Side-chain changes in a nanobody designed against ribonuclease VapC

The target is the bacterial ribonuclease VapC, with the sequence: MMVVDTSVWIDYVNGVRTAQTDILDRELKQDRVVTGDLIIVEFLQGFRDNKQFQQARRLMDSLEYYDFIGKDMAIKAAQNFRLLRKKGVTIHKTIDVLIATFCIEHGFGLLHNDKEYEQMEKILGLRVRR

The starting nanobody, numbered sequentially along its chain, is: QVQLVESGGGSVQAGGSLRLSCAASGYTESIFNVAWFRQAPGKGDERVAVIVIDVGFTNYADSVKGRFTISQDNAKNTVYLQMNSLKPEDTALYYCASALRGGNEGGYDNWGQGTQVTVSS

In silico complex, binder last:
Amino acid sequence: MMVVDTSVWIDYVNGVRTAQTDILDRELKQDRVVTGDLIIVEFLQGFRDNKQFQQARRLMDSLEYYDFIGKDMAIKAAQNFRLLRKKGVTIHKTIDVLIATFCIEHGFGLLHNDKEYEQMEKILGLRVRR
Amino acid sequence: QVQLVESGGGSVQAGGSLRLSCAASGYTESIFNVAWFRQAPGKGDERVAVIVIDVGFTNYADSVKGRFTISQDNAKNTVYLQMNSLKPEDTALYYCASALRGGNEGGYDNWGQGTQVTVSS
């Protein structure tokens, strides 16, 4: 099971072929992709066209859903933020640490195209899908 | 291999409609997306619409949004371009292309020969 970062979702629905979109296409056919509140907000908010918004919503609705945010996950993400800071890593987006923390706690992989997750792989044990 | 054949082109007056077809044959299960391109006289190629086959997601060039609709009929391995409210500037050679799973990054792997659309004032 894996979570897919918003940038890979955007490339996929725009018909852009990359190594990451090839992985996403394969894992979708095998029902190995999950989504959650944070991915849905980031993905859907970018569609100005109502028809595309509804298409993107239907795509998200077809996936197994998790609440990524919640009290326990928020506390764990805060602890992971503190550990990253102690290791000298600057994180620009709190949402990335929340997504990574959720993936770690559920044993899910993350498919992404963002260098910031490379530090979380090394320090937090985030499993990156390649 | 995948082969693509277009049909449905022709001449129409401004404000009219045409429906183009892109029939795919061969190893069609390898198709990731199908796009319609057009080449107007003296201009470069423009991708006017694309559909990602397995999820049905569609994208359009700004120049055709609200007027053109791309759709698919999987039972016939055919992709359609419904063109409404046609304008003289829509006059072009229209052709379809497919990007294949495992194909070259960022590119299209198969191309049709094209069908002419002419819109008169």

All structures and binding outcomes here come from a computational model, and none is measured.

The first design carries N59I in CDR2, and its predicted binding seems weaker than that of the starting sequence, which serves as the template. The binder's Asn59 hydrogen-bonds to the target's Gln52 and Val13 backbone. Isoleucine can do neither and instead rests against the target's Asn14, while the binder's Val52 loses its packing. The position appears to need a polar group.

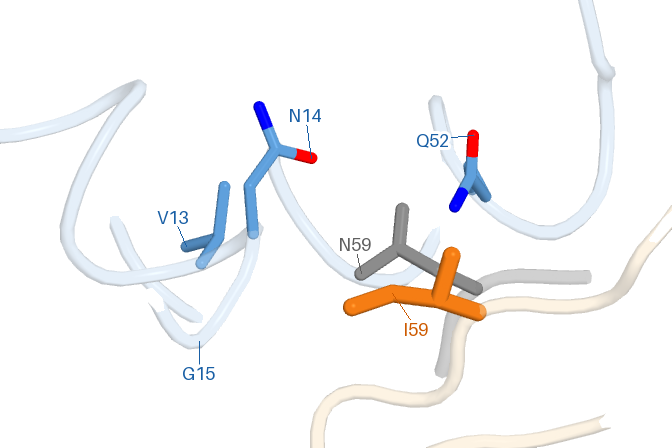
The N59I change beside target Val13, Asn14 and Gln52, with the old side chain in gray, the new one in orange and target residues in blue. Dashes in these pictures mark polar contacts in a single prediction; the description keeps to bonds found in a majority of the models.

Following F57Y, also in CDR2, the target is expected to be bound far less well than by the template. The binder's Phe57 lies among the target's Val13, Phe47, Gln52, Gln55 and Ala56. Tyrosine gives no reliable model of the complex, perhaps because this partly nonpolar site cannot accommodate an added hydroxyl.

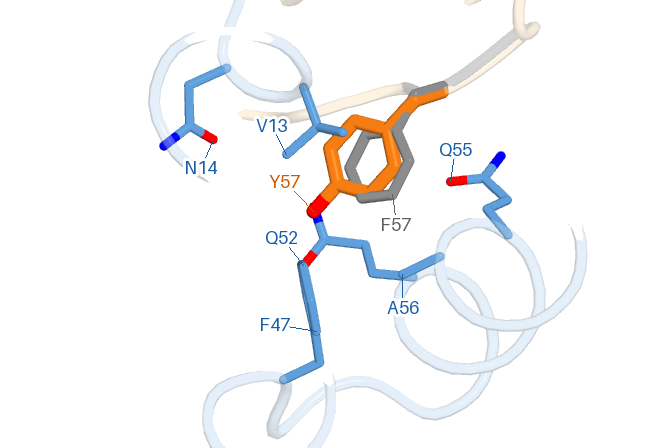
The F57Y change with target Val13, Phe47, Gln52, Gln55 and Ala56.

If G102R is made in CDR3, predicted binding is likely to stay comparable to the template's. The binder's Gly102 only grazes the target's Arg17 and Asp22. Arginine brings a positive charge near the target's Arg26, which its flexibility may make tolerable, but it finds no useful partner.

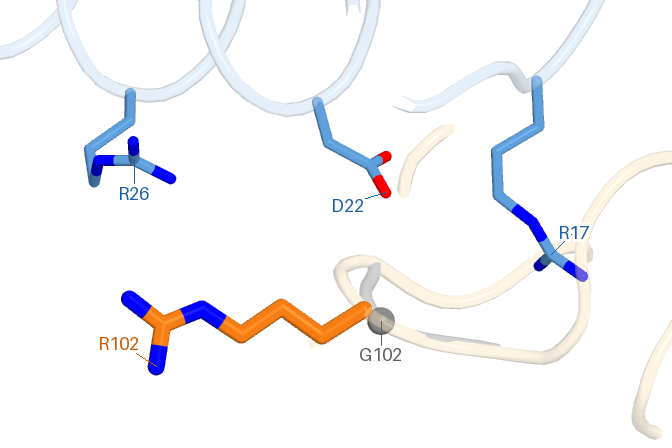
The G102R change with target Arg17, Asp22 and Arg26.

The F57I variant's affinity is estimated to be lower than the template's. Isoleucine keeps the contact with the target's Val13 and reaches its Leu59, but gives up Phe47, Gln52, Gln55 and Ala56. Taken with the tyrosine result, this suggests that the site suits a broad, flat ring with no polar tip.

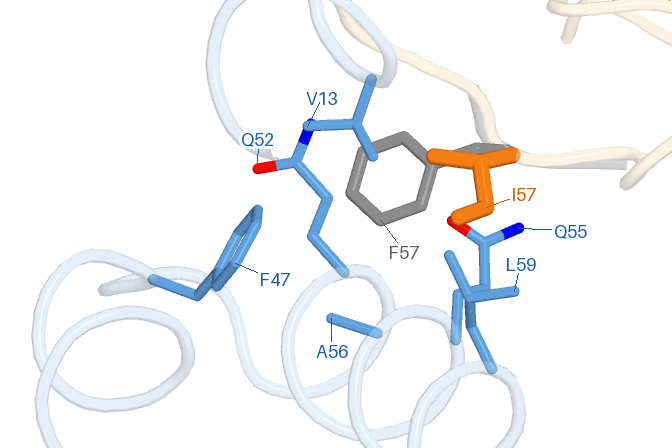
The F57I change with target Val13, Phe47, Gln52, Gln55, Ala56 and Leu59.

With V52R in CDR2, predicted binding moves sharply downward. The binder's Val52 sits against Tyr12 and Val13 on a target helix, and with arginine the model cannot place the nanobody with confidence. A long, charged side chain is probably ill suited to this nonpolar patch.

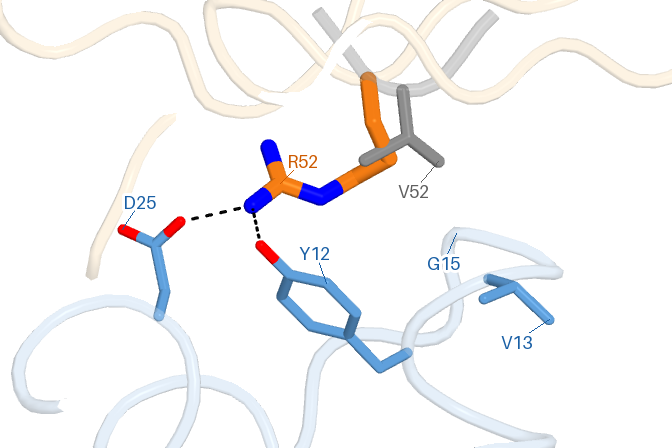
The V52R change with target Tyr12, Val13, Gly15 and Asp25.

Computed binding strength for the CDR3 variant L100F seems level with the template. The binder's Leu100 hydrogen-bonds to the target's Arg17 through its backbone, whereas phenylalanine hardly meets that residue. Elsewhere, the binder's Val55 gains contact with the target's Leu59. The ring itself finds nothing to pack against, which may explain the lack of effect.

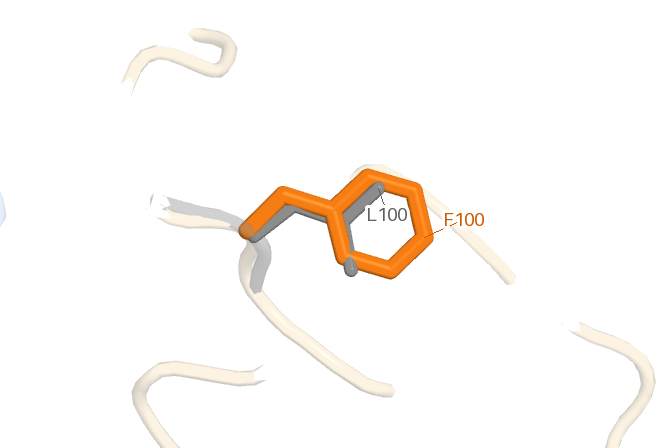
The L100F change, with no target residue near enough to be drawn.

Following A99S in CDR3, the target is predicted to be bound about as well as by the template. Alanine and serine both merely brush the target's Arg17, so the hydroxyl adds no bond across the interface. A new contact between the binder's Phe32 and the target's Asp25 brings no evident benefit.

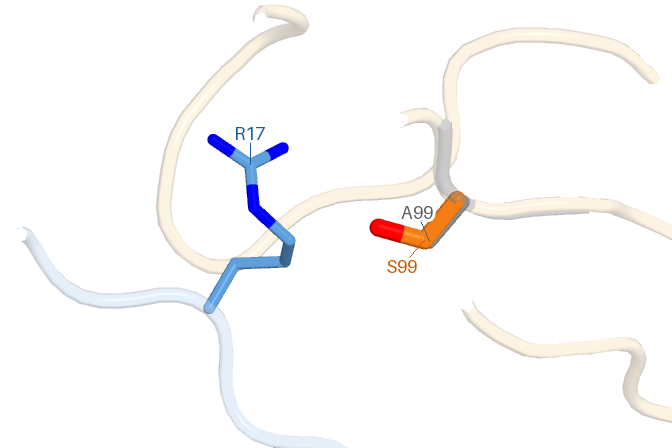
The A99S change with target Arg17.

If N104R is made in CDR3, modelled binding is likely to be better, and this design becomes the template. Both asparagine and arginine hydrogen-bond to the target's Arg17 through the backbone. Nearby, the binder's Ala99 now packs against Arg17 while its Leu100 loses a backbone bond to it. The loop may settle differently, but the contacts do not clearly explain the gain.

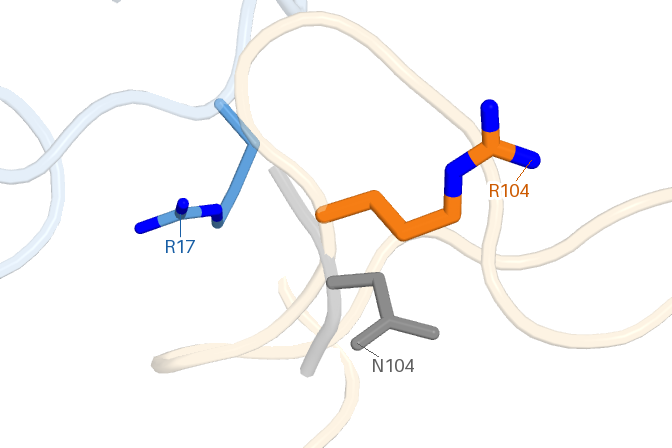
The N104R change with target Arg17.

The affinity of the CDR2 variant T58S is estimated to be lower than that of the new template. The binder's Thr58 hydrogen-bonds to the target's Gln55 and, through its backbone, to Gln52. Serine retains only the latter bond, although the backbone of the binder's Gly56 picks up Gln55. The binder's Asn33 and Ala99 also lose packing contacts. Threonine's methyl group may help hold its hydroxyl in position.

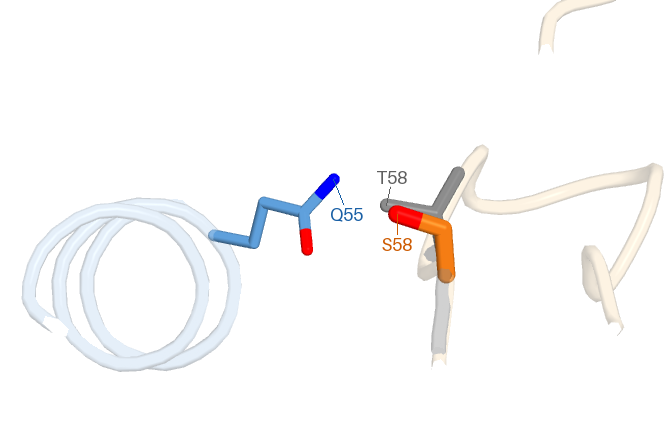
The T58S change with target Gln55.

For V55D in CDR2, the predicted direction of binding is steeply downward. The binder's Val55 leans on the ring of the target's Tyr12, and aspartate leaves the complex without a dependable pose. Shielding a carboxylate from water beside a nonpolar surface is costly, which is a plausible cause.

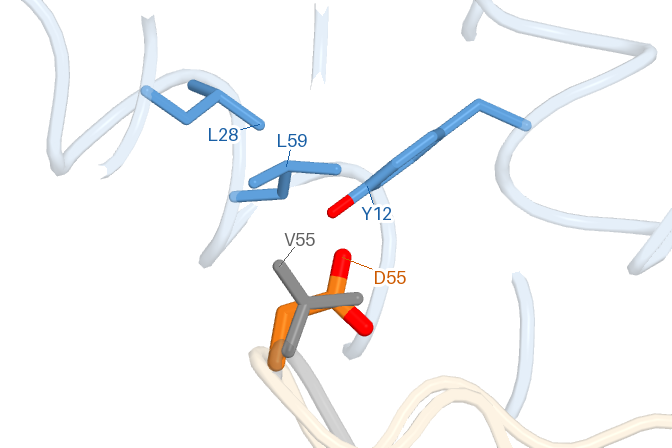
The V55D variant laid onto the template's pose, with target Tyr12, Leu28 and Leu59.

Predicted binding strength for the CDR1 variant N33R seems far lower than for the template. The binder's Asn33 fits against Gly15 in a target loop and hydrogen-bonds to its backbone. No confident placement emerges with arginine, which is probably too long to reproduce so close an interaction.

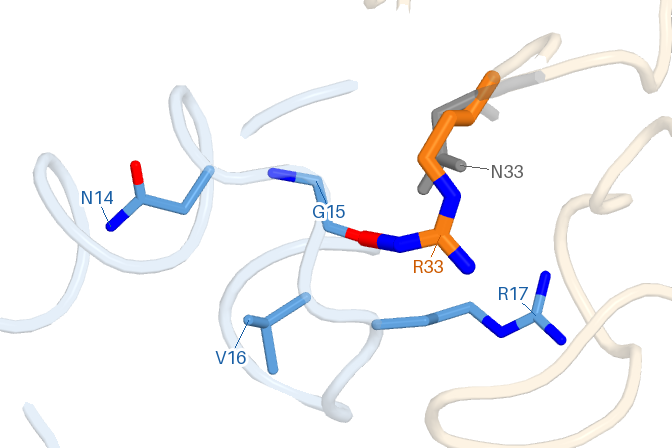
The N33R change with target Asn14, Gly15, Val16 and Arg17.

Following N59L, the target is expected to be bound less well than by the template. Leucine trades the hydrogen bond to the target's Gln52 for packing against its Asn14. The binder's framework residue Arg47 also loses its bond to the Asn14 backbone, and its Ala99 loses contact with the target's Arg17. As with isoleucine, nonpolar contact seems a poor substitute for the amide.

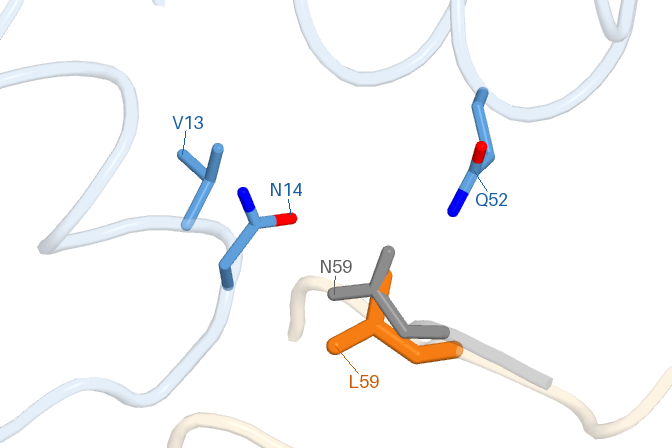
The N59L change with target Val13, Asn14 and Gln52.

If N33I is made, predicted binding is likely to be much poorer. Isoleucine packs against the target's Gly15 and Arg17 but cannot hydrogen-bond to the Gly15 backbone. The binder's Phe32 shifts its contact from Gly15 to the target's Asp25, and CDR3 gains some contacts while losing the bond from Gly102 to the target's Asp22. Both replacements of Asn33 thus point to a need for a short polar side chain.

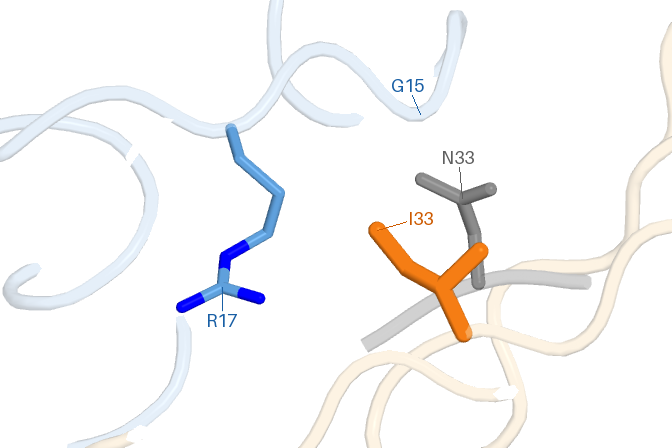
The N33I change with target Gly15 and Arg17.

The affinity of the CDR3 variant G106Y is estimated to be close to the template's. Tyrosine preserves glycine's backbone-to-backbone hydrogen bond with the target's Arg17 and adds packing against its Val16 and Thr18. The binder's Leu100 and Glu105 also regain hydrogen bonds to the target. Why these additions bring no clear gain is not apparent from the contacts.

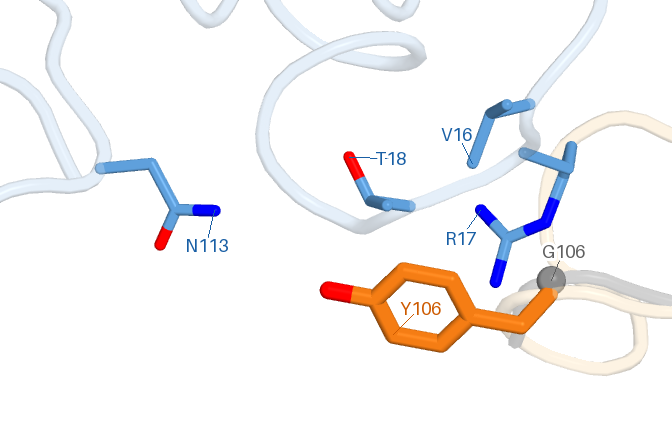
The G106Y change with target Val16, Arg17, Thr18 and Asn113.

With L100I, predicted binding shows no clear movement in either direction. In this template the binder's Leu100 scarcely reaches the target's Arg17, and isoleucine does no more. The binder's Asn33 and Ala99 lose packing at no evident cost. As with phenylalanine, the side chain seems to lie outside the working interface.

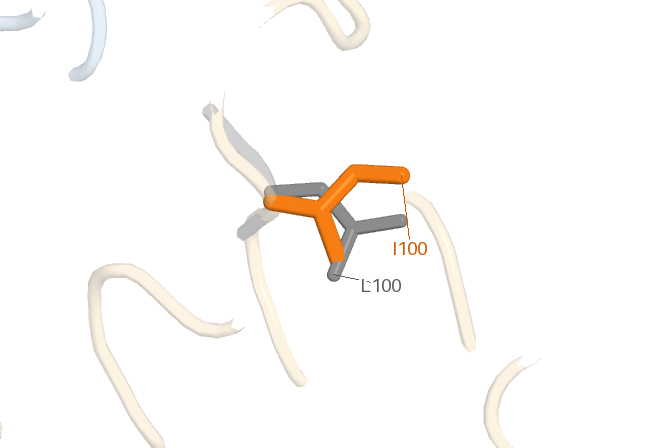
The L100I change, which has no target residue close enough to show.

Modelled binding strength for the V55N variant seems lower than for the template. Asparagine still lies against the target's Tyr12 and adds a hydrogen bond to it. Meanwhile the binder's Leu100 regains its bond to the target's Arg17, and its Arg101 stops packing against the target's Asp25. Together with aspartate, this suggests that position 55 prefers a nonpolar group, even over one that hydrogen-bonds.

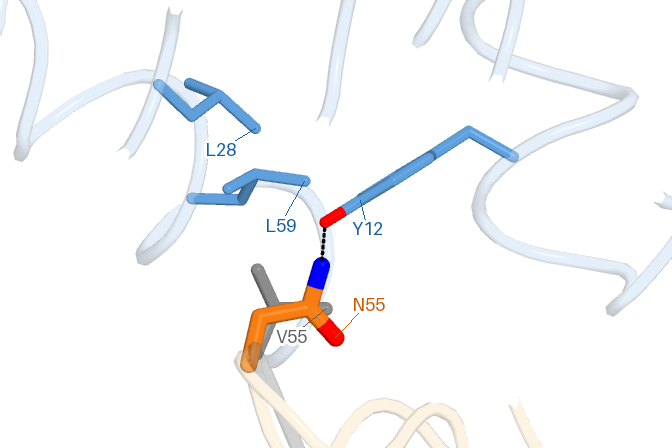
The V55N change with target Tyr12, Leu28 and Leu59.

Following A99D, the target is predicted to be bound about as well as by the template. Aspartate keeps alanine's packing against the target's Arg17 and adds a salt bridge to it. The binder's Phe32 and Leu100 gain contacts, but its Asn33 loses packing and its Arg47 and Gly102 lose hydrogen bonds. These losses, or the cost of stripping water from the charges, may offset the bridge.

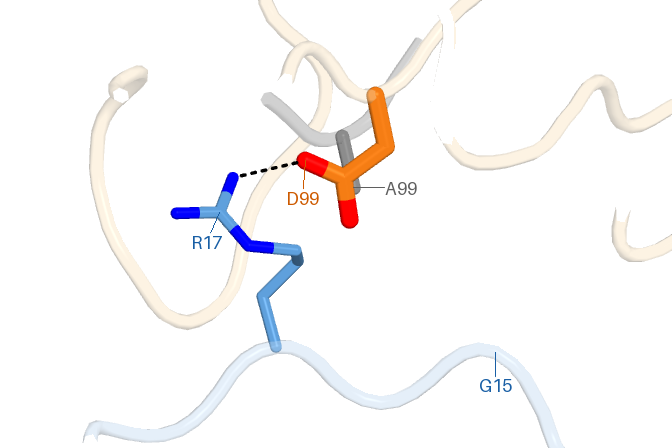
The A99D change with target Gly15 and Arg17.

If V52I is made, predicted binding is likely to be far better, and the change is kept. Isoleucine meets the same target residues as valine, Tyr12 and Val13, and the binder's Val55 now also reaches the target's Leu59. The binder's Phe57 and Ala99 lose contact with the target's Gln52 and Arg17, respectively. The extra carbon probably fills the nonpolar patch more completely, without the length and charge of arginine.

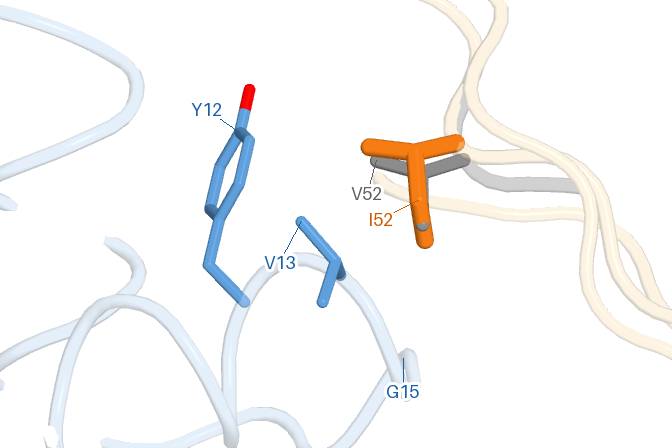
The V52I change with target Tyr12, Val13 and Gly15.

The best design overall is V52I+N104R, which has a confidently modelled interface and is predicted to bind far better than the starting nanobody. Its sequence is: QVQLVESGGGSVQAGGSLRLSCAASGYTESIFNVAWFRQAPGKGDERVAVIIIDVGFTNYADSVKGRFTISQDNAKNTVYLQMNSLKPEDTALYYCASALRGGREGGYDNWGQGTQVTVSS

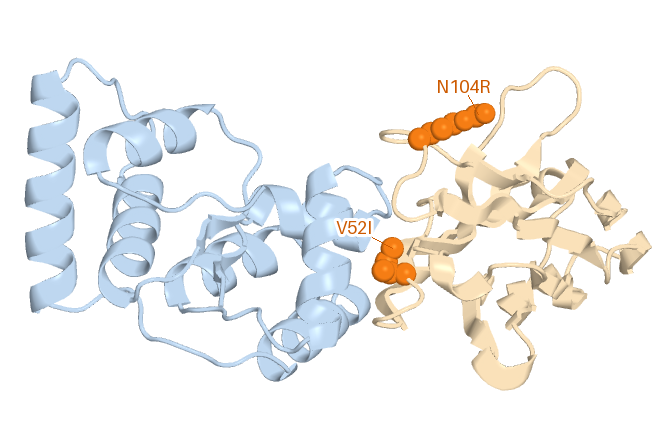
The whole final complex, with the target in pale blue, the binder in pale orange and the side chains changed by V52I+N104R as orange spheres.

The predictions favor a binder that covers the target's Tyr12, Val13, Phe47 and Leu59 with closely fitting nonpolar side chains from CDR2: isoleucine at position 52, valine at 55 and phenylalanine at 57. Around these, they favor short polar groups, with the binder's Asn33 bonding to the target's Gly15 backbone, its Thr58 to Gln55 and its Asn59 to Gln52. The binder's Phe32 packing against the target's Tyr12, Gly15 and Arg17, and the salt bridges from binder Asp54 and Arg101 to target Lys29 and Asp25, are also present in the final model, though untested by any change.

CDR3 holds the target's Arg17 largely through its backbone, which may be why positions 99, 100, 102 and 106 tolerate the replacements tried. Arginine is preferred to asparagine at 104, for reasons that remain unclear. The changes the predictions argue against are a long charged residue at 52, polar or charged groups at 55, a hydroxylated ring or an aliphatic residue at 57, serine at 58, and loss of the asparagine at 33 or 59.